# Tuning an antibody against a carboxymuconolactone decarboxylase-like protein

The target is a bacterial carboxymuconolactone decarboxylase-like domain-containing protein.

Target sequence: MKLAEVAPEYYKAWFEAEKAIRRGPLNPVVRELVKIRASQINGCVYCIDLHTTDARLAGETEKRIYQLDAWRESALYDDTERAALAYAEAVTKLGEHGVSDEIWAEVEKHFDEGARAGLVAVTAMINLWNRIGVPLRMQPEVG

Starting antibody Fv, with heavy and light chains each numbered sequentially: VH: QVQLQQPGAELVKPGASVKLSCKASGYDSNRYYIHWVKQRPGHGLEWIGEIFLAFGLTNYNEKIQKKATLTADKSSSTAFMQLSSLTSEDSAVYYCARSDQSDALDVWGAGTTVTVSS VL: DILLTQSPAILSVSPGERVSFSCRASQSKSIPYHWYQQRTNGSPRLLIKYAKTRSSGIPSRFSGSGSGTDFTLSINSVESEDIANYYCQQASFDTITFGSGTKLEIK

Predicted starting complex, target first:
Amino acid sequence: MKLAEVAPEYYKAWFEAEKAIRRGPLNPVVRELVKIRASQINGCVYCIDLHTTDARLAGETEKRIYQLDAWRESALYDDTERAALAYAEAVTKLGEHGVSDEIWAEVEKHFDEGARAGLVAVTAMINLWNRIGVPLRMQPEVG
Amino acid sequence: QVQLQQPGAELVKPGASVKLSCKASGYDSNRYYIHWVKQRPGHGLEWIGEIFLAFGLTNYNEKIQKKATLTADKSSSTAFMQLSSLTSEDSAVYYCARSDQSDALDVWGAGTTVTVSS
Amino acid sequence: DILLTQSPAILSVSPGERVSFSCRASQSKSIPYHWYQQRTNGSPRLLIKYAKTRSSGIPSRFSGSGSGTDFTLSINSVESEDIANYYCQQASFDTITFGSGTKLEIK
């Protein structure tokens, strides 16, 4: 099933939400890292291809992209990026304890109110896209 | 190669309408916005609006008098801007330009010069 | 409403000099600035996106910097081909805004 063709109204609404997040105050480097990391965890090949492409267009390096799965061990990410990645992983997995007060405190330390709202929104939104792309077996375009 | 093709010139009479085209080639136009930008002689750049070709989603500059209607034909990868009720103040070069998720306009057409005269 | 103020309106410098273009936003609620060059009778050309990332094919003498509401485009050694108008751009939720422009002239 090609959801965008069957029900374009859902996609239209979701793209408007995406535009609002994109044009908000969250740092676009952080935004793209969160999208890639969530997509890796959820195994969405379409979203991984799309968002690694977008990250490169925003100036991201190959080393930071391919080390992202091991960001805790890597020295390539600053404390602000680490706070966002920890948040994104917790939201994506939503385990027994959800998002800990400790993770949220690091978010508050590094992001002002507007940027925090952006981080919350982008993390939820990428998980929505992953939950569309994976069940529908969406593939990156060849070429 | 990535290109946006625009006709070079249009001559129109006051009060008439004109429909400007912008044909995309060399890339998957369904992933990109097409923007329209007006430039009067001796003036800067004025954003008119944007359209996402895949779904015909439009957004217009609310700070200027609405003269434009944006449409798209996704099968031909072509965006259109219809300008209505033309006056001499609408004489300008009208550019189309592409953006992706960065909102930077990375590819521009050569522009269509619209001349409104009796 | 975001206003982009570019100053000065005209920069006049000698070949080989360093020049800086200023762009100031009235608010910082949008994505970072992009910069464009437009030569006489030409289409605009993207120079810098996300404040500091050079677009493909842009010479290394062009650089961008800044954060918040204040952004700068620099040419570290001006060449005669750099004569043009320069525009900054930002996006808000419902609009794309261009700065008023700065014209670069060579003495």

All structures and binding outcomes here are predictions from models of the complex, not measurements.

## 1. Heavy Arg31Asn/Gln101Gly

Heavy Arg31, in CDR-H1, grazes target Tyr46 and Leu50. Heavy Gln101, in CDR-H3, hydrogen bonds to target Arg22 and rests against it and Asp54.

Replacing both is computed to be strongly unfavorable, so the starting design remains the reference. Heavy Asn31 only brushes target Tyr46, and heavy Gly101 has no side chain to hold target Arg22. Losing these contacts with nothing comparable in return may explain the drop, though neither mutation can be blamed individually.

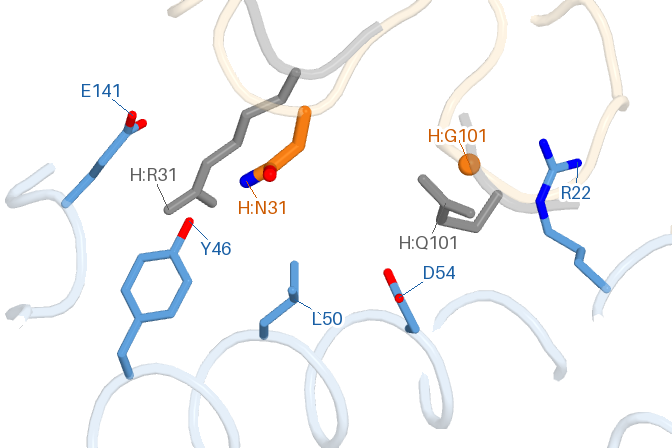
Heavy Arg31Asn/Gln101Gly near target Arg22, Tyr46, Leu50 and Asp54, with old side chains in gray, new ones in orange and target residues in blue. Throughout, dashed lines are the polar contacts of just the one model drawn; the text counts only contacts that most of the models share.

## 2. Heavy Asp103Gln, light Lys29Gln/Ile96Leu

Heavy Asp103 forms salt bridges with target Arg22 and Arg23. Light Lys29 skims target Gly24 and Pro25, while light Ile96 just reaches target Arg23.

The modelled interface deteriorates sharply, and the variant is dropped. The antibody cannot be placed reliably, so its new contacts are unknown. Removing the negative charge beside the target's arginine pair is the likeliest cause.

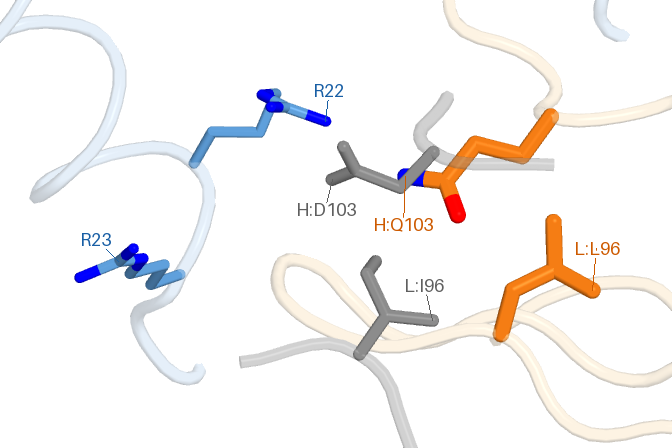
Heavy Asp103Gln and light Ile96Leu with target Arg22 and Arg23.

## 3. Heavy Phe55Val, light Pro32Asn/Phe93Val

Heavy Phe55, in CDR-H2, spreads across target Ala4, Pro8, Tyr11, Lys12 and Phe15. Light Pro32 lies against target Pro28, and light Phe93 against target Ala20.

This combination is expected to enhance affinity and becomes the reference. Heavy Val55 retains only target Phe15, but light Asn32 hydrogen bonds to the backbone of target Arg22. Light Val93 keeps target Ala20 and bonds through its own backbone to target Lys19, which loses its salt bridge to heavy Glu50. Smaller side chains may let the antibody settle where these hydrogen bonds can form.

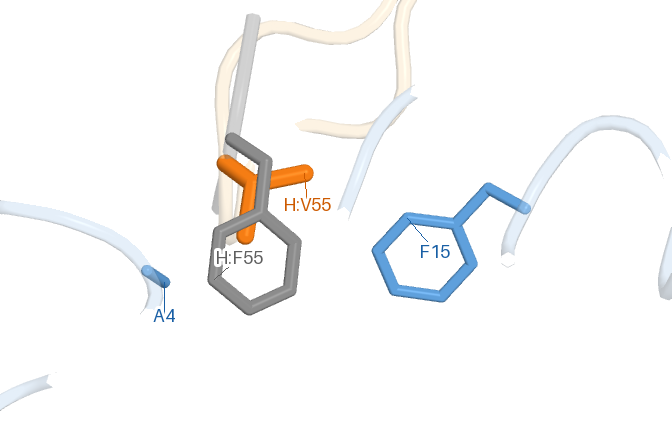
Heavy Phe55Val beside target Ala4 and Phe15, with the old binder overlaid on the new pose.

## 4. Light Ile31Tyr/Ala91Val

In the reference, light Ile31 of CDR-L1 sits on a target loop, touching Pro25, Asn27 and the adjoining Pro28. Light Ala91, in CDR-L3, meets target Arg23.

The pair is predicted to stabilize the complex, and both mutations carry forward. Light Tyr31 extends its coverage to target Leu26, while light Val91 stays against target Arg23. A broad aromatic face plausibly suits this stretch, since proline rings stack well against aromatic ones.

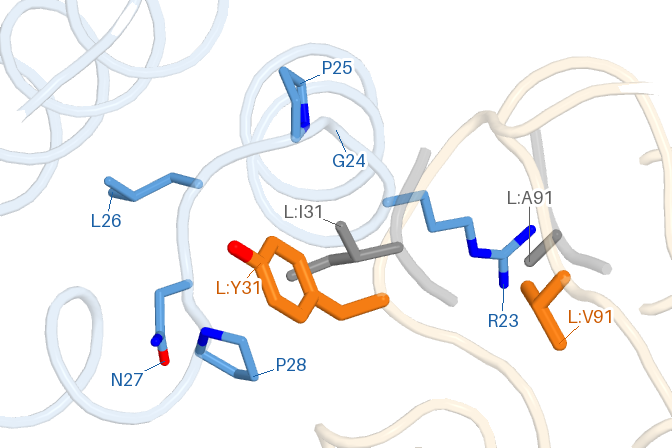
Light Ile31Tyr/Ala91Val with target Arg23 and the stretch from Gly24 to Pro28.

## 5. Heavy Ala54Leu, light Thr53Val

Heavy Ala54 has no lasting contact with the target. Light Thr53, in CDR-L2, only brushes target Ala58 and Gly59.

The modelled interface improves, making this the new reference. Heavy Leu54 reaches target Ala4, Tyr11 and Phe15, a hydrophobic helix surface once covered by heavy Phe55. Light Val53, with a methyl where threonine had a hydroxyl, settles against target Ala58. Both probably help by burying nonpolar surface.

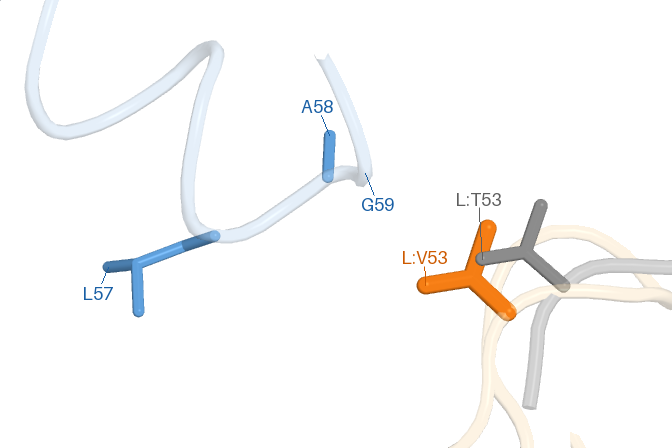
Light Thr53Val beside target Leu57, Ala58 and Gly59.

## 6. Heavy Val55Asp, light Tyr50Trp/Val91Gln

Heavy Val55 now contacts target Pro8 and Lys12, and light Val91 leans on target Arg23. Light Tyr50 covers target Pro28 and Ala58 and hydrogen bonds to target Arg31.

These mutations are expected to reduce affinity greatly and are discarded. Light Trp50 preserves the packing but not the hydrogen bond. Heavy Asp55 loses target Pro8 without forming a salt bridge to Lys12, and light Gln91 stays on target Arg23. Burying polar groups in place of valines could add to the cost of the missing tyrosine hydroxyl.

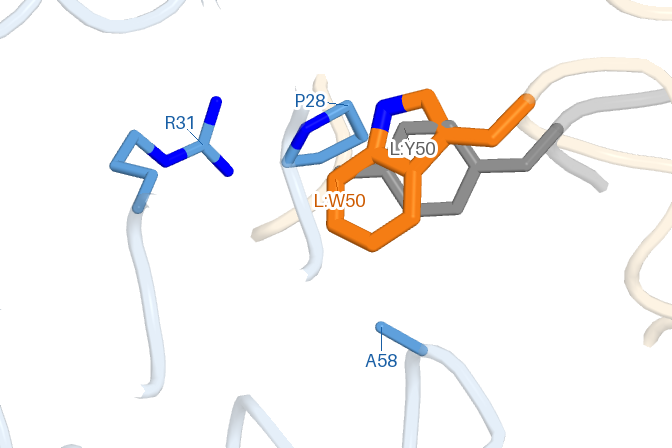
Light Tyr50Trp with target Pro28, Arg31 and Ala58.

## 7. Heavy Arg31Ser/Glu50Tyr, light Tyr31Val

Heavy Arg31 still grazes target Tyr46 and Leu50, heavy Glu50 forms a salt bridge with target Arg23, and light Tyr31 spans target Pro25 through Pro28.

The prediction is a severely destabilized complex, so the reference stands. Heavy Ser31 loses touch with the target, heavy Tyr50 cannot supply the salt bridge, and light Val31 holds only target Pro28. Heavy Asp103 also loosens its packing against target Arg22 and Arg23. The lost charge pair and the uncovered loop probably both matter.

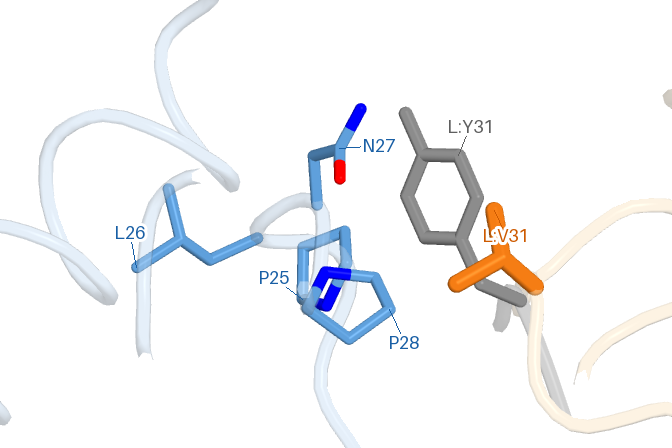
Light Tyr31Val against target Pro25, Leu26, Asn27 and Pro28.

## 8. Heavy Leu57Phe, light Ser92Asn

Heavy Leu57, in CDR-H2, rests on target Phe15 and Glu16. Light Ser92 makes glancing contact with target Arg23.

The change is computed to be unfavorable and is not kept. Heavy Phe57 trades target Phe15 for Lys12 while retaining Glu16, and light Asn92 remains peripheral. A phenyl ring offers no hydrogen bonds to those charged neighbors, which may make it a poor fit.

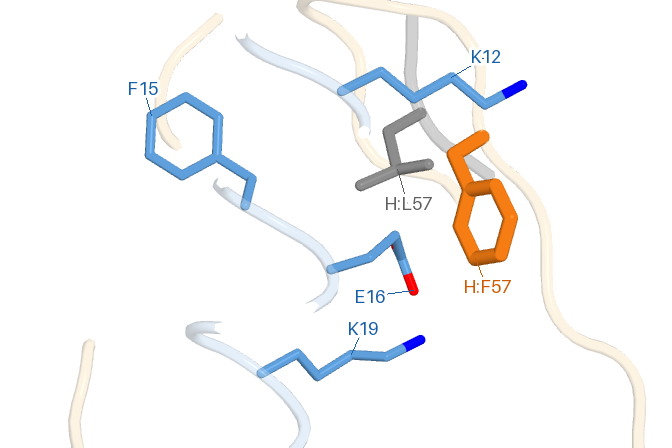
Heavy Leu57Phe among target Lys12, Phe15, Glu16 and Lys19.

## 9. Heavy Tyr33His, light Tyr31Phe

Heavy Tyr33 is in loose contact with target Phe15, Lys19 and Arg22, while light Tyr31 covers the target's Pro25 to Pro28 stretch.

Predicted affinity is essentially unchanged, and the reference keeps both tyrosines. Heavy His33 only brushes target Arg22. Light Phe31 reproduces the tyrosine's packing, suggesting that the ring matters here and the hydroxyl is dispensable.

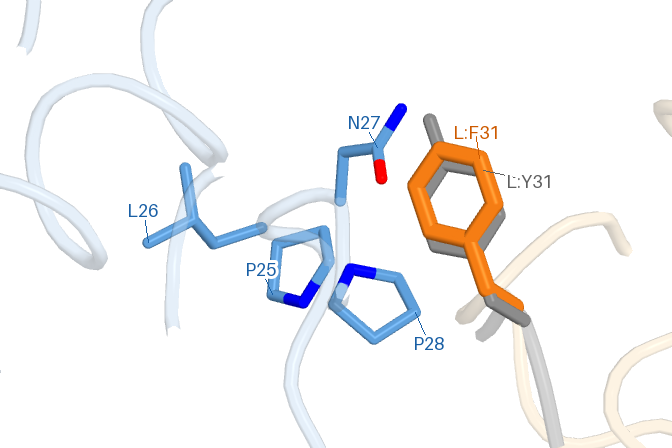
Light Tyr31Phe over target Pro25, Leu26, Asn27 and Pro28.

## 10. Heavy Arg31Tyr/Leu54Ile

Heavy Arg31 sits at the fringe, by target Tyr46 and Leu50. Heavy Leu54 lies against target Ala4, Tyr11 and Phe15.

The modelled interface holds about level, and the reference stays. Heavy Tyr31 skims target Tyr46, and heavy Ile54 keeps only target Ala4. A new hydrogen bond from the heavy Val55 backbone to target Lys12 may offset the lost packing.

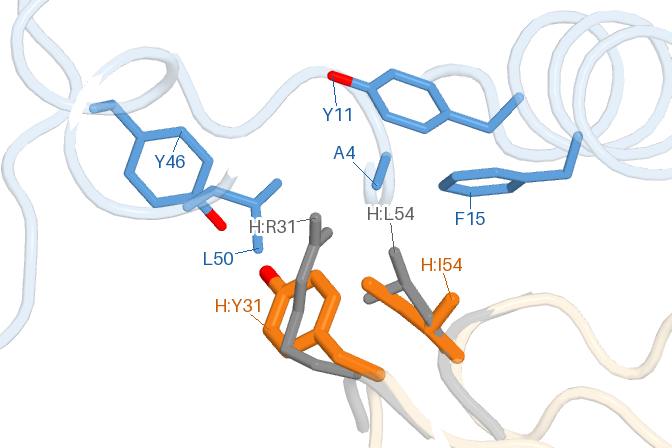
Heavy Arg31Tyr/Leu54Ile with target Ala4, Tyr11, Phe15, Tyr46 and Leu50.

## 11. Heavy Val55Leu/Asn59Trp

Heavy Val55 touches target Pro8 and Lys12, whereas heavy Asn59 only just reaches target Lys19 and Arg23.

Enlarging both is predicted to destabilize the complex, so neither is retained. Heavy Trp59 gains packing with target Glu16 and Lys19 and a hydrogen bond to Glu16. However, heavy Leu55 shifts onto target Tyr11 and Phe15, while heavy Leu54 loses target Ala4 and Phe15. The adjacent leucines seem to compete for one patch, so the added contacts come at the expense of existing ones.

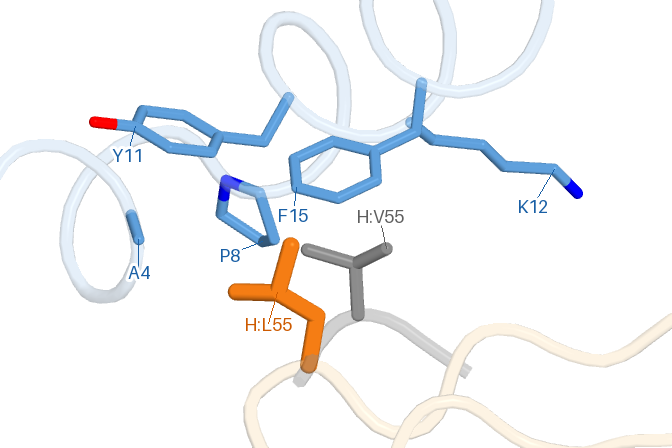
Heavy Val55Leu with target Ala4, Pro8, Tyr11, Lys12 and Phe15.

## 12. Heavy Gly56Trp, light Tyr31Leu/Val53Ser

Heavy Gly56 grazes target Lys12. Light Tyr31 lies along target Pro25 to Pro28, and light Val53 against target Ala58.

Affinity is expected to fall, and the reference is unchanged. Heavy Trp56 gains no real contact, light Leu31 holds only target Asn27, and light Ser53 loses the target. Light Tyr50 also gives up its hydrogen bond to target Arg31. A weakened light-chain grip is the likely explanation.

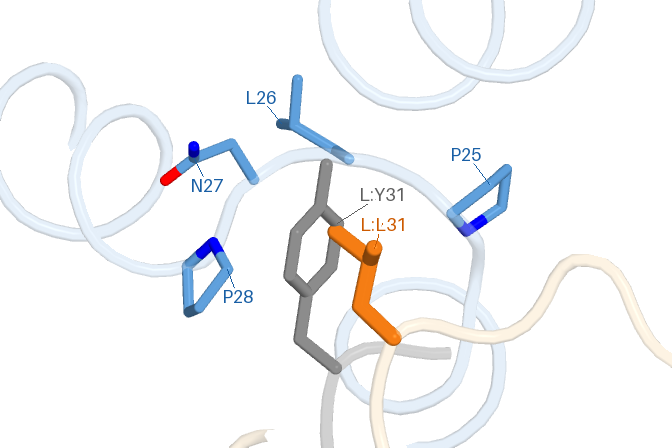
Light Tyr31Leu beside target Pro25, Leu26, Asn27 and Pro28.

## 13. Light Ala51Ile/Val91Ile/Ser92Thr

Light Ala51 has no steady partner on the target. Light Val91 rests against target Arg23, which light Ser92 merely brushes.

The computed effect is about neutral, so the mutations are left behind. Each new residue repeats its predecessor's contacts or lack of them. Light position 91 apparently accepts either branched hydrophobic side chain against the arginine.

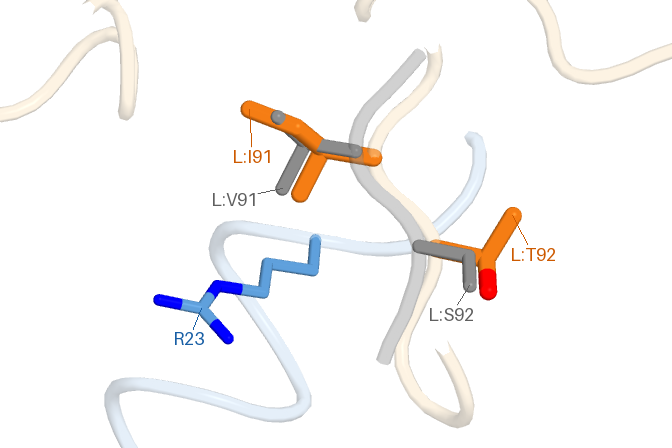
Light Val91Ile/Ser92Thr next to target Arg23.

## 14. Heavy Leu54Ile, light Tyr50His

Heavy Leu54 covers target Ala4, Tyr11 and Phe15. Light Tyr50 contacts target Pro28 and Ala58, with a hydrogen bond to target Arg31.

With this pair the modelled interface deteriorates, and the reference holds. Heavy Ile54 only skims target Phe15, while light His50 keeps target Pro28 but loses Ala58 and the hydrogen bond. Because heavy Leu54Ile was tolerated in variant 10, the shorter histidine is the stronger suspect, although the isoleucine also packs less well here.

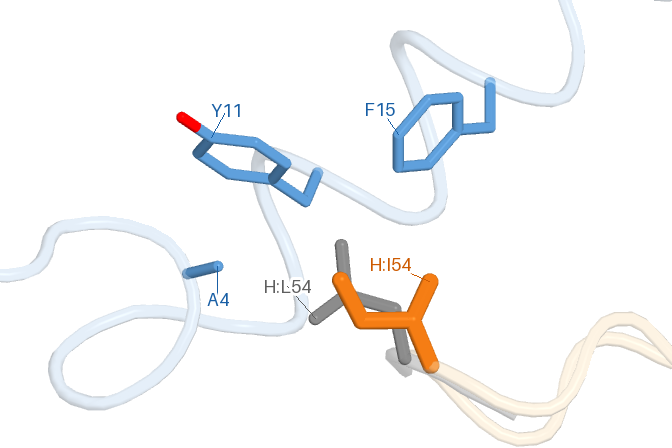
Heavy Leu54Ile with target Ala4, Tyr11 and Phe15.

## 15. Light Tyr31Leu/Val93Trp

Light Tyr31 spans target Pro25 through Pro28, and light Val93 touches target Ala20 and Arg23.

This variant is computed to be unfavorable and is set aside. Light Leu31 misses target Leu26 and light Trp93 loses target Arg23, despite a new hydrogen bond from light Ser30 to that arginine's backbone. The result fits a preference for an aromatic at light 31 and something compact at light 93, without separating the two.

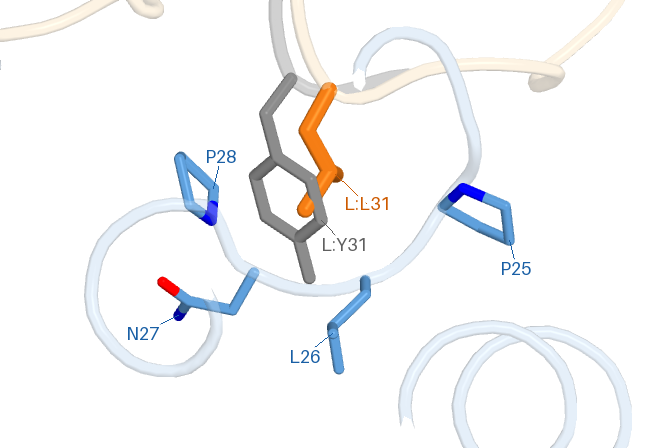
Light Tyr31Leu on target Pro25, Leu26, Asn27 and Pro28.

## 16. Heavy Leu57Asn/Gln101Gly

Heavy Leu57 lies against target Phe15 and Glu16. Heavy Gln101 contacts target Arg22 and Asp54, without the hydrogen bond it had at the start.

Together the mutations are expected to enhance affinity, and the variant becomes the reference. Heavy Asn57 hydrogen bonds to target Glu16 and the backbone of target Lys12, likely suiting this polar site better than leucine or phenylalanine. Heavy Gly101 makes only faint contacts, but neighboring heavy Asp100 now meets target Leu57. The same glycine appeared in the strongly unfavorable variant 1, so its effect may depend on its surroundings.

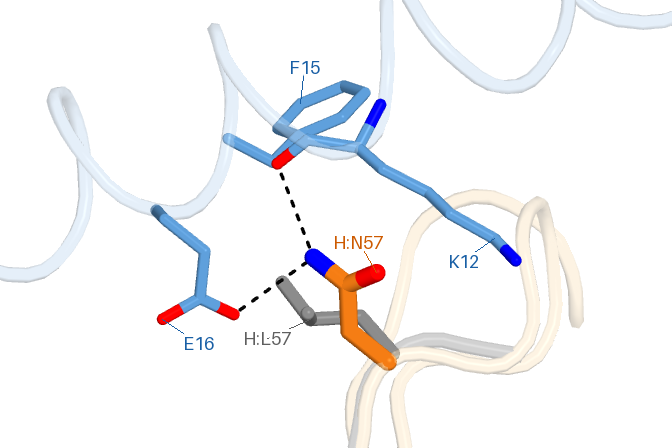
Heavy Leu57Asn with target Lys12, Phe15 and Glu16.

## What this target wants from a binder

Variant 16 is the best design overall, with a confidently modelled interface and a predicted large improvement over the start. It carries heavy Ala54Leu/Phe55Val/Leu57Asn/Gln101Gly and light Ile31Tyr/Pro32Asn/Thr53Val/Ala91Val/Phe93Val.

Final sequence: VH: QVQLQQPGAELVKPGASVKLSCKASGYDSNRYYIHWVKQRPGHGLEWIGEIFLLVGNTNYNEKIQKKATLTADKSSSTAFMQLSSLTSEDSAVYYCARSDGSDALDVWGAGTTVTVSS VL: DILLTQSPAILSVSPGERVSFSCRASQSKSYNYHWYQQRTNGSPRLLIKYAKVRSSGIPSRFSGSGSGTDFTLSINSVESEDIANYYCQQVSVDTITFGSGTKLEIK

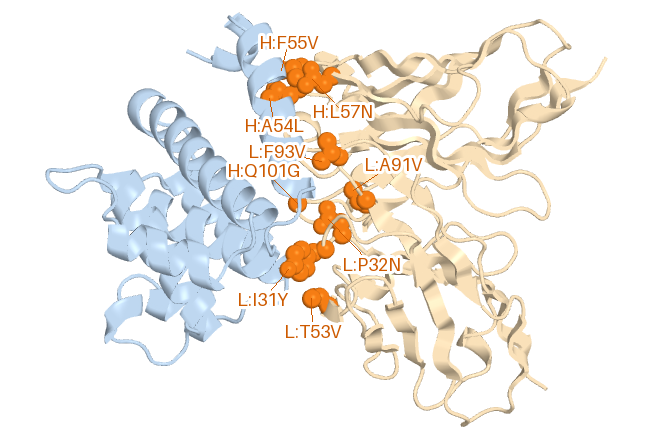
The final complex, with the target in pale blue, the binder in pale orange and side chains that differ from the start as orange spheres.

Since every variant combines mutations, preferences at single positions are inferences. The predictions favor acidic residues facing the target's basic cluster: heavy Glu50 for target Lys19 and Arg23, and heavy Asp103 for target Arg22 and Arg23. On the target's first helix, they favor heavy Phe52 and Leu54 against Phe15, a compact heavy Val55 by Pro8, and a polar heavy Asn57 between Lys12 and Glu16.

In the light chain, they favor tyrosine or phenylalanine at position 31 over target Pro25 to Pro28, and tyrosine at 50, whose hydroxyl can reach target Arg31. Small branched hydrophobic residues suit light 53, 91 and 93, against target Ala58, Arg23 and Ala20.

The predictions argue against removing either acid, swapping the light 31 ring for an aliphatic side chain, replacing light Tyr50, putting polar groups in place of the packing valines, or crowding CDR-H2 with extra bulk.